Designing a minibinder against Anoxybacillus CobU

The binder covers a surface of CobU, a cobalamin biosynthesis protein from Anoxybacillus, where loops bearing nonpolar side chains lie beside a helix carrying both acidic and basic groups. All structures here are models, so every effect on binding is a prediction, not a measurement.

Target sequence: MHFVSGGAFQGKRKWVNAHYSFTHTPYSWYCAYENMFPLPHDETASVVVLEGIEHWIREYFFPYTDDEKEAIMSYIYAWERWEKEKKRTVIWIGCDISQGIVPIDSHERAWRDAVGWTYQQLARICSRVDYIWCGMNEQIK

Starting binder, 66 residues: SEENQKIIEELRAAKDDLKIAIAVAKHRVRQNGSLSEEEKQKVVDALARFRRDSGKSFDAAIKLLQ

The predicted pose of the binder on its target:
Amino acid sequence: MHFVSGGAFQGKRKWVNAHYSFTHTPYSWYCAYENMFPLPHDETASVVVLEGIEHWIREYFFPYTDDEKEAIMSYIYAWERWEKEKKRTVIWIGCDISQGIVPIDSHERAWRDAVGWTYQQLARICSRVDYIWCGMNEQIK
Amino acid sequence: SEENQKIIEELRAAKDDLKIAIAVAKHRVRQNGSLSEEEKQKVVDALARFRRDSGKSFDAAIKLLQ
């Protein structure tokens, strides 16, 4: 799998579109602000973009307990198995939310911690990791 | 054996799918406006117990195949 991170408005979507050139490949693009997190067994395309895992964590994997950590990991592993089963590609896009002042609200702090932990797991599991800054990539892995 | 490893992989996948399904169910219960907060909590607690108990059953079956 490929994990693409970077701050808000850094051009992550544009970079992914340019890098993969989806014009001749069936693909699905799931944005967390428009969709519930998709399940692999329902997917018929060969390329899947999963954008906004930080928002899915906030909405569906709350309160952030050990049970929710396990469910997030199960979700990531389900997509890894889907990718490995056939000639398929999974691309994760996650907004870097670690920048700026630590929130006063305990729920917002728990969410930031959950996202940070999840991004560490994605970076370990994914075969490629890129960070997008000002429309440019740095390949970290 | 190769057959045992295939069965183990299928059981791990099924265990993962169950954890995901329970997360979805808990979210839908929390959003159900026809349930009281007490009713929501009772259902969420039952789902958490079911996840734990079924997880033990998956792990026991996997261990026997190793």
């Amino acid at each position: 799998m490929h994990f693409v991170s970077g701050g808000a408005f850094q051009g992550k979507r544009k970079w992914v579109n340019a890098h993969y050139s989806f014009t001749h490949t069936p693909y699905s693009w799931y944005c967390a602000y428009e969709n519930m997190f998709p399940l692999p067994h329902d997917e018929t395309a060969s390329v899947v973009v999963l954008e906004g895992i930080e928002h899915w964590i906030r909405e569906y994997f709350f309160p952030y307990t050990d049970d929710e950590k396990e469910a997030i990991m199960s979700y990531i592993y389900a997509w890894e198995r889907w990718e490995k089963e056939k000639k398929r590609t999974v691309i994760w896009i996650g907004c870097d939310i670690s920048q700026g002042i630590v929130p006063i609200d305990s729920h917002e702090r728990a969410w930031r911690d959950a996202v940070g932990w999840t991004y560490q797991q994605l970076a370990r599991i994914c075969s490629r990791v890129d960070y997008i800054w000002c429309g440019m990539n740095e390949q970290i892995k | 054996s190769e057959e045992n490893q295939k069965i183990i992989e299928e059981l791990r996948a099924a265990k993962d799918d169950l954890k995901i399904a329970i997360a979805v169910a808990k979210h839908r219960v929390r959003q159900n406006g026809s349930l009281s907060e007490e009713e929501k909590q009772k259902v969420v607690d039952a789902l958490a117990r079911f996840r734990r108990d079924s997880g033990k059953s998956f792990d026991a079956a996997i261990k026997l195949l190793q």

The binder's first helix supplies most contacts, running from target Arg81 past Ser74 to Phe37, Tyr60 and Phe61. Its second helix reaches target Asp67 and Glu70. Each round mutates the reference, meaning the best design so far.

Round 1 combines Ala13 to Met, Ile20 to Val and Arg30 to Leu, and is predicted to impair binding severely. In the reference, Ala13 rests against target Arg81, Ile20 against Phe37, Ser74 and Tyr75, and Arg30 hydrogen bonds to the Phe62 backbone. Valine offers less nonpolar surface and leucine cannot make that bond, but the variant has no reliable placement and no single mutation can be blamed.

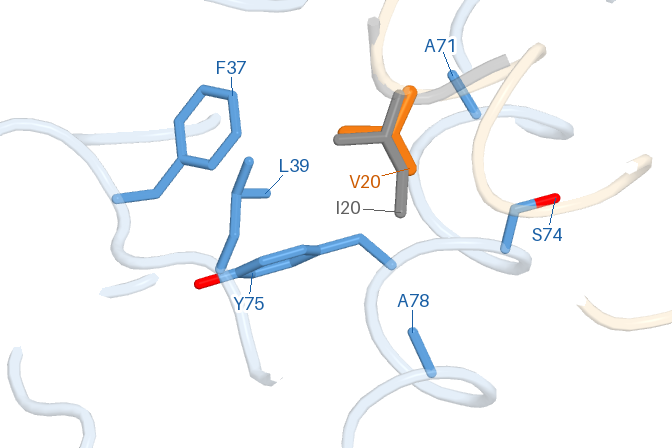
Ile20 to Val near target Phe37, Ser74 and Tyr75, with the old side chain gray, the new one orange and target residues blue. Each close-up shows one of several predicted models, with close polar atoms joined by dashes; a bond that most other predictions lack is treated as absent in the text.

Round 2 makes Lys19 to Val, Asp53 to Glu and Ser57 to Asp, and the modelled complex binds far less tightly. Lys19 lies against target Glu70 and Ser74, forming a salt bridge with the former, while the other two positions make no lasting contact. The variant's pose is uncertain, leaving the cause open.

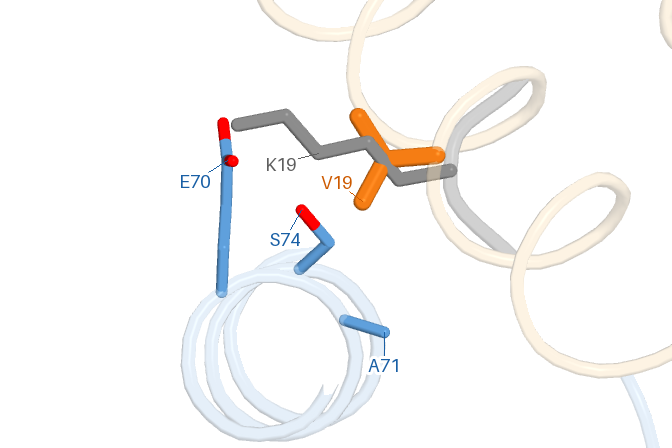
Lys19 to Val near target Glu70, Ala71 and Ser74.

In round 3, with Ala13 to Gln in place, predicted binding is weaker. Alanine's methyl group touches target Arg81. Glutamine is longer and polar, but without a dependable model of the complex we cannot see why it fares worse.

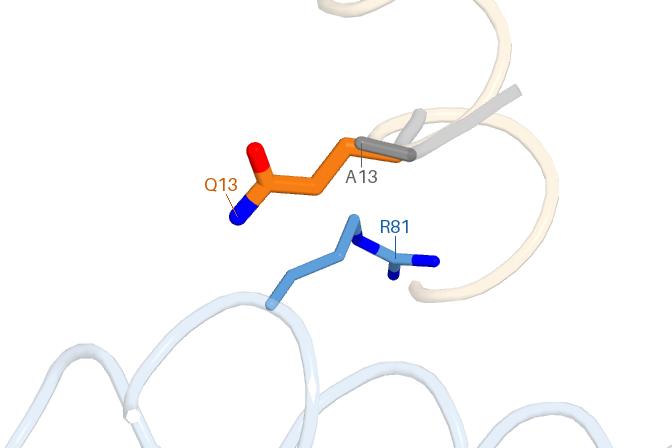
Ala13 to Gln beside target Arg81.

Round 4 tests Asp16 to Asn, and predicted affinity drops sharply. Asp16 hydrogen bonds to target Ser74 and forms a salt bridge with Arg81, packing against both. Asparagine has nearly the same shape but no charge, and the variant finds no convincing pose, which suggests that the charge matters.

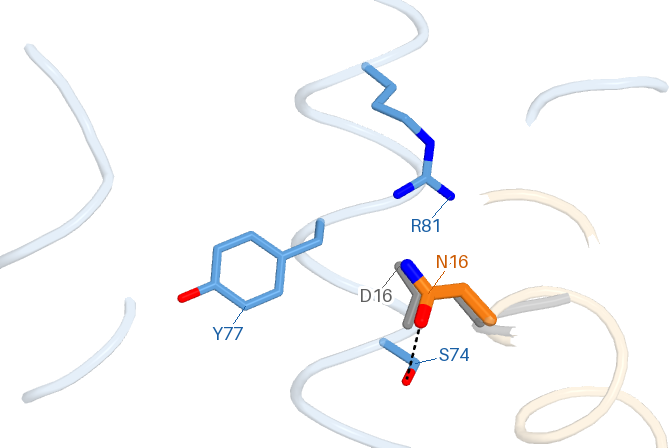
Asp16 to Asn near target Ser74, Tyr77 and Arg81.

Round 5 brings Asp16 to Leu, Arg30 to Asn and Arg51 to Tyr, which together impair computed binding. They remove the charged groups that meet target Arg81, the Phe62 backbone, and the acidic pair Asp67 and Glu70, respectively. Any of these losses could contribute, and the new contacts cannot be established.

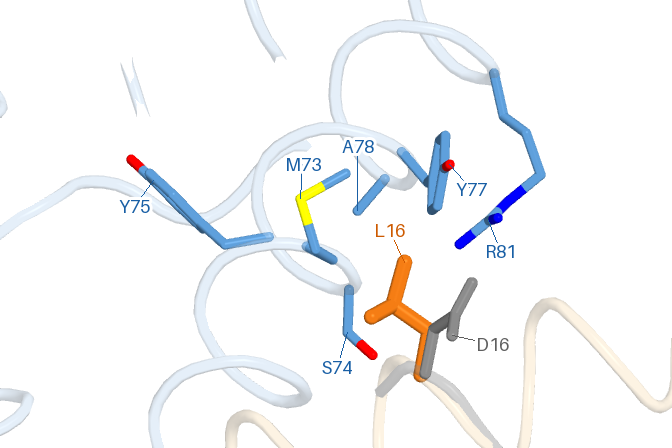
Asp16 to Leu, laid onto the reference pose, near target Ser74 and Arg81.

In round 6, the variant with Asp16 to Thr, Lys26 to Asp and Arg30 to Phe is expected to bind far less tightly. Besides giving up the Arg81 salt bridge and the Phe62 hydrogen bond, it replaces the lysine paired with target Glu68 by an acid. Repulsion is plausible, though the docking is uncertain and the effects are inseparable.

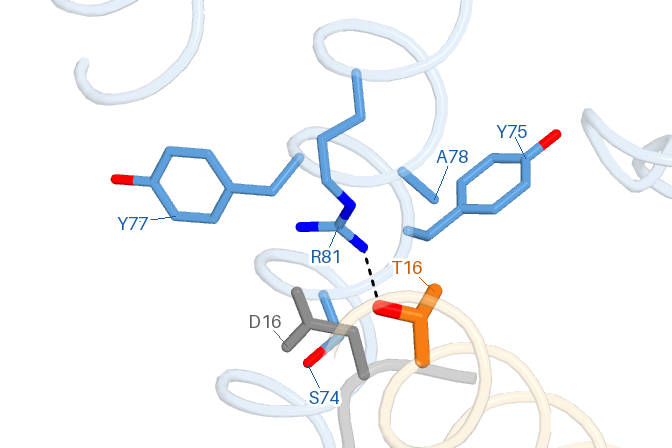
Asp16 to Thr near target Ser74, Tyr77 and Arg81.

With Ala48 to Lys in round 7, predicted binding is much weaker. Ala48, on the second helix, only grazes target Asp67. A lysine near an acid looks attractive, yet the variant cannot be placed reliably. Perhaps the long side chain lacks room.

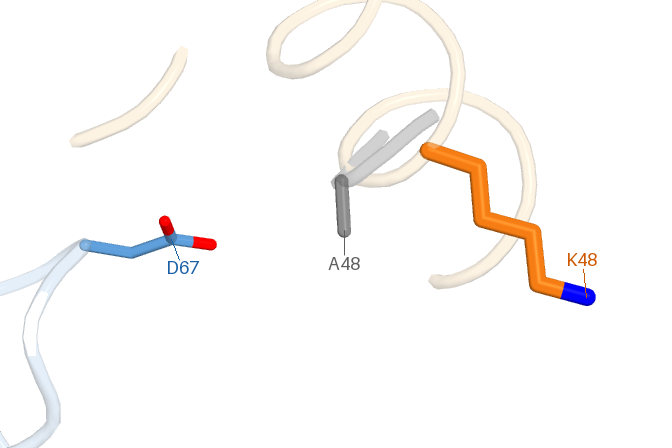
Ala48 to Lys, laid onto the reference pose, beside target Asp67.

Round 8 combines Lys19 to Met, His27 to Leu and Arg51 to Trp, and computed affinity worsens. The mutations remove salt bridges to target Asp67 and Glu70, along with the histidine that lies on Tyr60 and hydrogen bonds to the Glu59 backbone. No trustworthy pose emerges to show which loss matters.

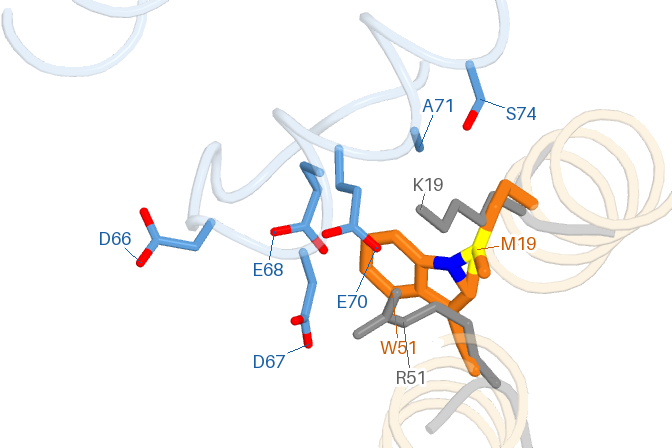
Lys19 to Met and Arg51 to Trp near target Asp67, Glu70 and Ser74.

Round 9 introduces Ala23 to Tyr, which is predicted to impair binding badly. Ala23 sits against target Phe61. Aromatic rings often pack well together, but this variant has no settled position, so tyrosine may simply be too large for the space.

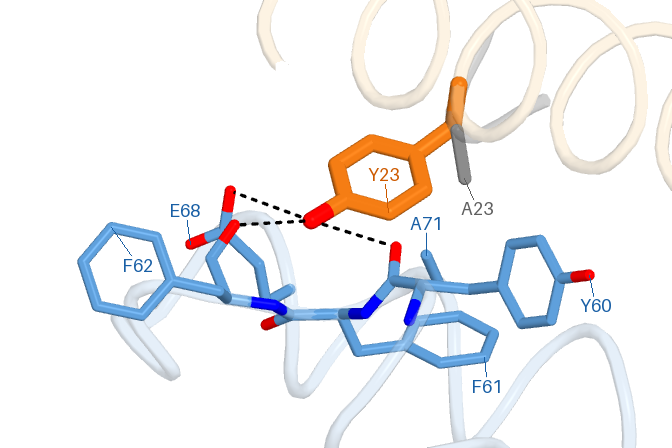
Ala23 to Tyr near target Tyr60, Phe61 and Ala71.

In round 10, the Arg51 to Lys variant is modelled to bind about as tightly as the reference. Lysine loses arginine's packing against target Asp67 but keeps the salt bridges to Asp67 and Glu70, suggesting that either positive group serves. The reference keeps its arginine.

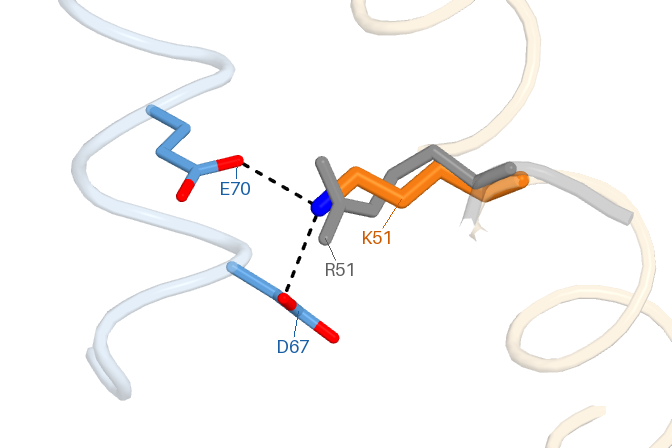
Arg51 to Lys beside target Asp67 and Glu70.

With Lys19 to Phe in round 11, predicted binding is stronger. The salt bridge to target Glu70 disappears, and the ring only brushes Glu70, Ala71 and Ser74. These light contacts do not explain the gain, although phenylalanine is less costly to shield from water than lysine. This variant becomes the reference.

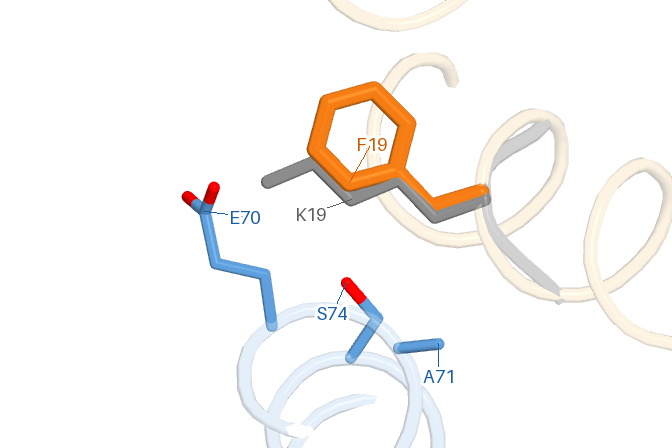
Lys19 to Phe near target Glu70, Ala71 and Ser74.

Round 12 tries Arg12 to Asn, and expected affinity falls steeply, leaving no reliable pose. Arg12 makes only glancing contact with target Arg81, too little to account for this. Asparagine favors helices less than arginine does, so the effect may lie within the binder.

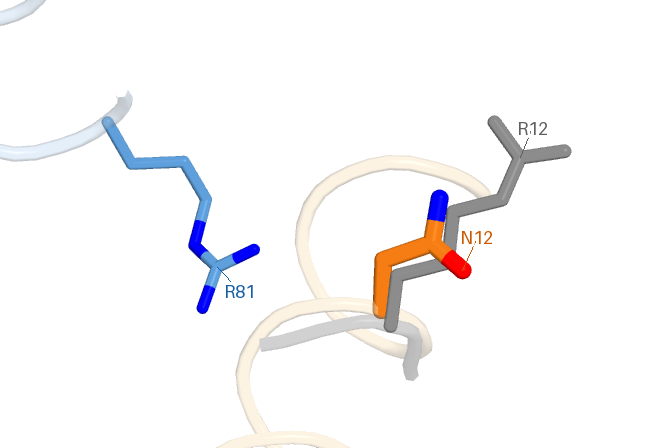
Arg12 to Asn near target Arg81.

In round 13, Ala13 to Pro greatly impairs predicted binding. The alanine that touches target Arg81 gives way to a residue with no backbone amide hydrogen. Proline probably distorts the first helix, consistent with the uncertain placement of the variant.

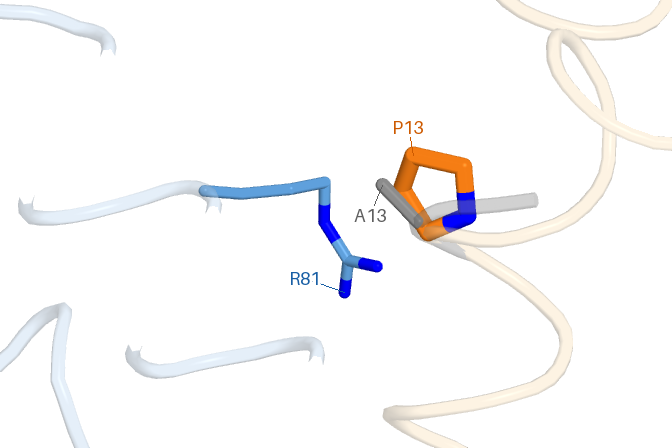
Ala13 to Pro beside target Arg81.

Round 14 tests Arg51 to Tyr alone, and the computed complex binds less tightly. Tyrosine still packs against target Asp67, and it hydrogen bonds to Glu70 and the backbone of Asp67 and Ala71, but the salt bridges are gone. Given the result with lysine, this acidic patch appears to prefer a positive charge to neutral hydrogen bonds.

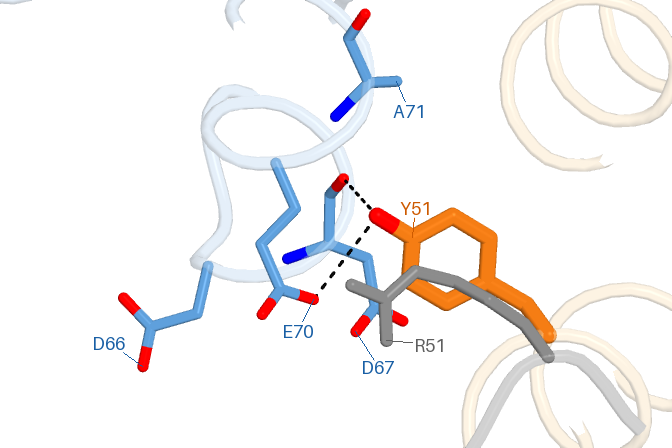
Arg51 to Tyr near target Asp67, Glu70 and Ala71.

With Ala23 to Val, Lys42 to Glu and Arg52 to Lys in round 15, predicted binding is much stronger. Where alanine reaches only target Phe61, valine also meets Phe37 and Tyr60. Position 42 stays out of steady contact, Lys52 just reaches Asp67, and Arg30 loses its hydrogen bond to Phe62. Valine may fill a space too small for tyrosine, but it is not tested alone and cannot take sole credit. All three mutations enter the reference.

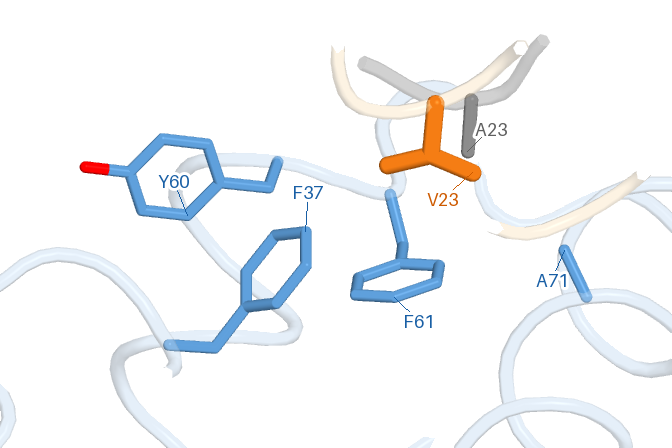
Ala23 to Val near target Phe37, Tyr60 and Phe61.

Round 16 applies Arg12 to Asn to this new reference, and predicted affinity again worsens greatly, with no credible pose. Arg12 now has no persistent target contact, which strengthens the case for an indirect role.

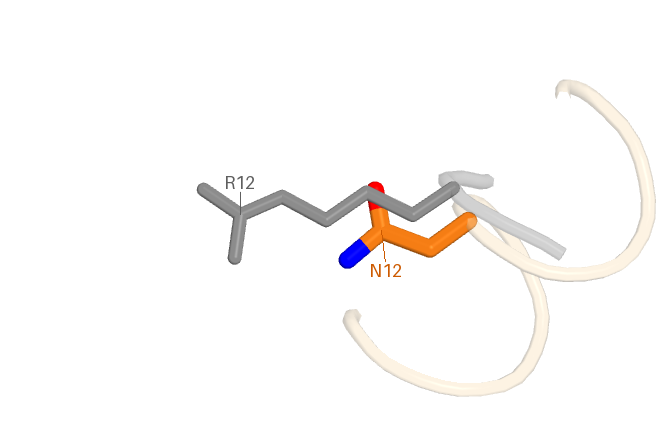
Arg12 to Asn, with no target residue close enough to draw.

In round 17, Ala13 to Lys leaves computed binding essentially unchanged and is not kept. Lysine packs against target Arg81 as alanine does, despite their like charges. Length alone is therefore unlikely to explain the glutamine result, although that came from an earlier reference.

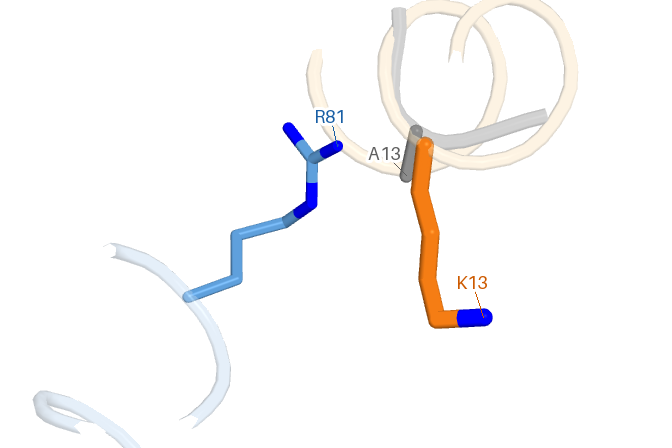
Ala13 to Lys beside target Arg81.

In round 18, the Asp16 to Glu variant is predicted to bind far less tightly. Glutamate keeps the charge but adds a methylene group, and the complex is no longer modelled with confidence. Together with the asparagine result, this suggests that engaging target Ser74 and Arg81 takes both the charge and the short reach of aspartate.

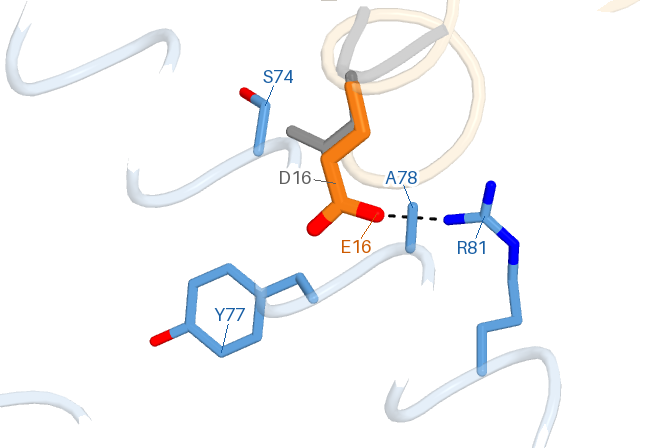
Asp16 to Glu near target Ser74, Tyr77 and Arg81.

With Gln5 to Glu, Arg12 to Asn and Ala13 to Lys in round 19, expected binding is much weaker. Positions 5 and 12 remain out of steady contact and Lys13 lies on target Arg81, while binder Arg51 loses its packing against Asp67. The separate tests point to Asn12 as the likely cause, though Glu5 is never tried alone.

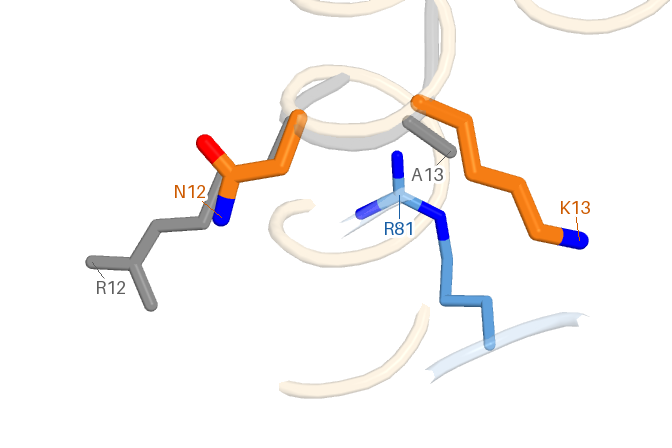
Ala13 to Lys and Arg12 to Asn near target Arg81.

The best design overall comes from round 15 and carries Lys19 to Phe, Ala23 to Val, Lys42 to Glu and Arg52 to Lys. Its interface is modelled with confidence, and it is predicted to bind far better than the start.

Final binder: SEENQKIIEELRAAKDDLFIAIVVAKHRVRQNGSLSEEEKQEVVDALARFRKDSGKSFDAAIKLLQ

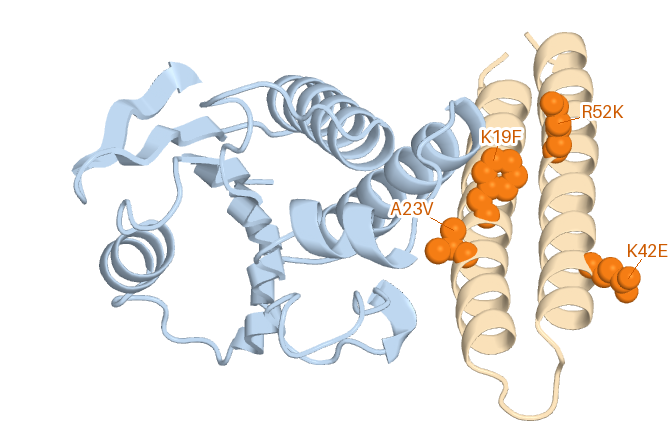
The final complex, with the target pale blue, the binder pale orange and the mutated side chains as orange spheres.

The predictions favor a binder with a compact nonpolar patch flanked by well-placed charges. Val23, Ile20 and Val24 cover target Met36, Phe37, Tyr60, Phe61 and Tyr75, with His27 against Met36 and Tyr60, though none of these four residues is tested in isolation. Position 19 does better with phenylalanine, which lies on target Glu70, than with lysine. Position 16 wants aspartate for Ser74 and Arg81, position 13 accepts alanine or lysine, and position 51 prefers a positive charge near Asp67. Binder Lys15 and Lys26 pair with target Glu70 and Glu68 in the final model.

The predictions argue against changing the charge or length of Asp16, and against tyrosine at 23 or 51, lysine at 48, and proline or glutamine at 13. They also disfavor asparagine at 12, even though that position has no lasting contact with the target.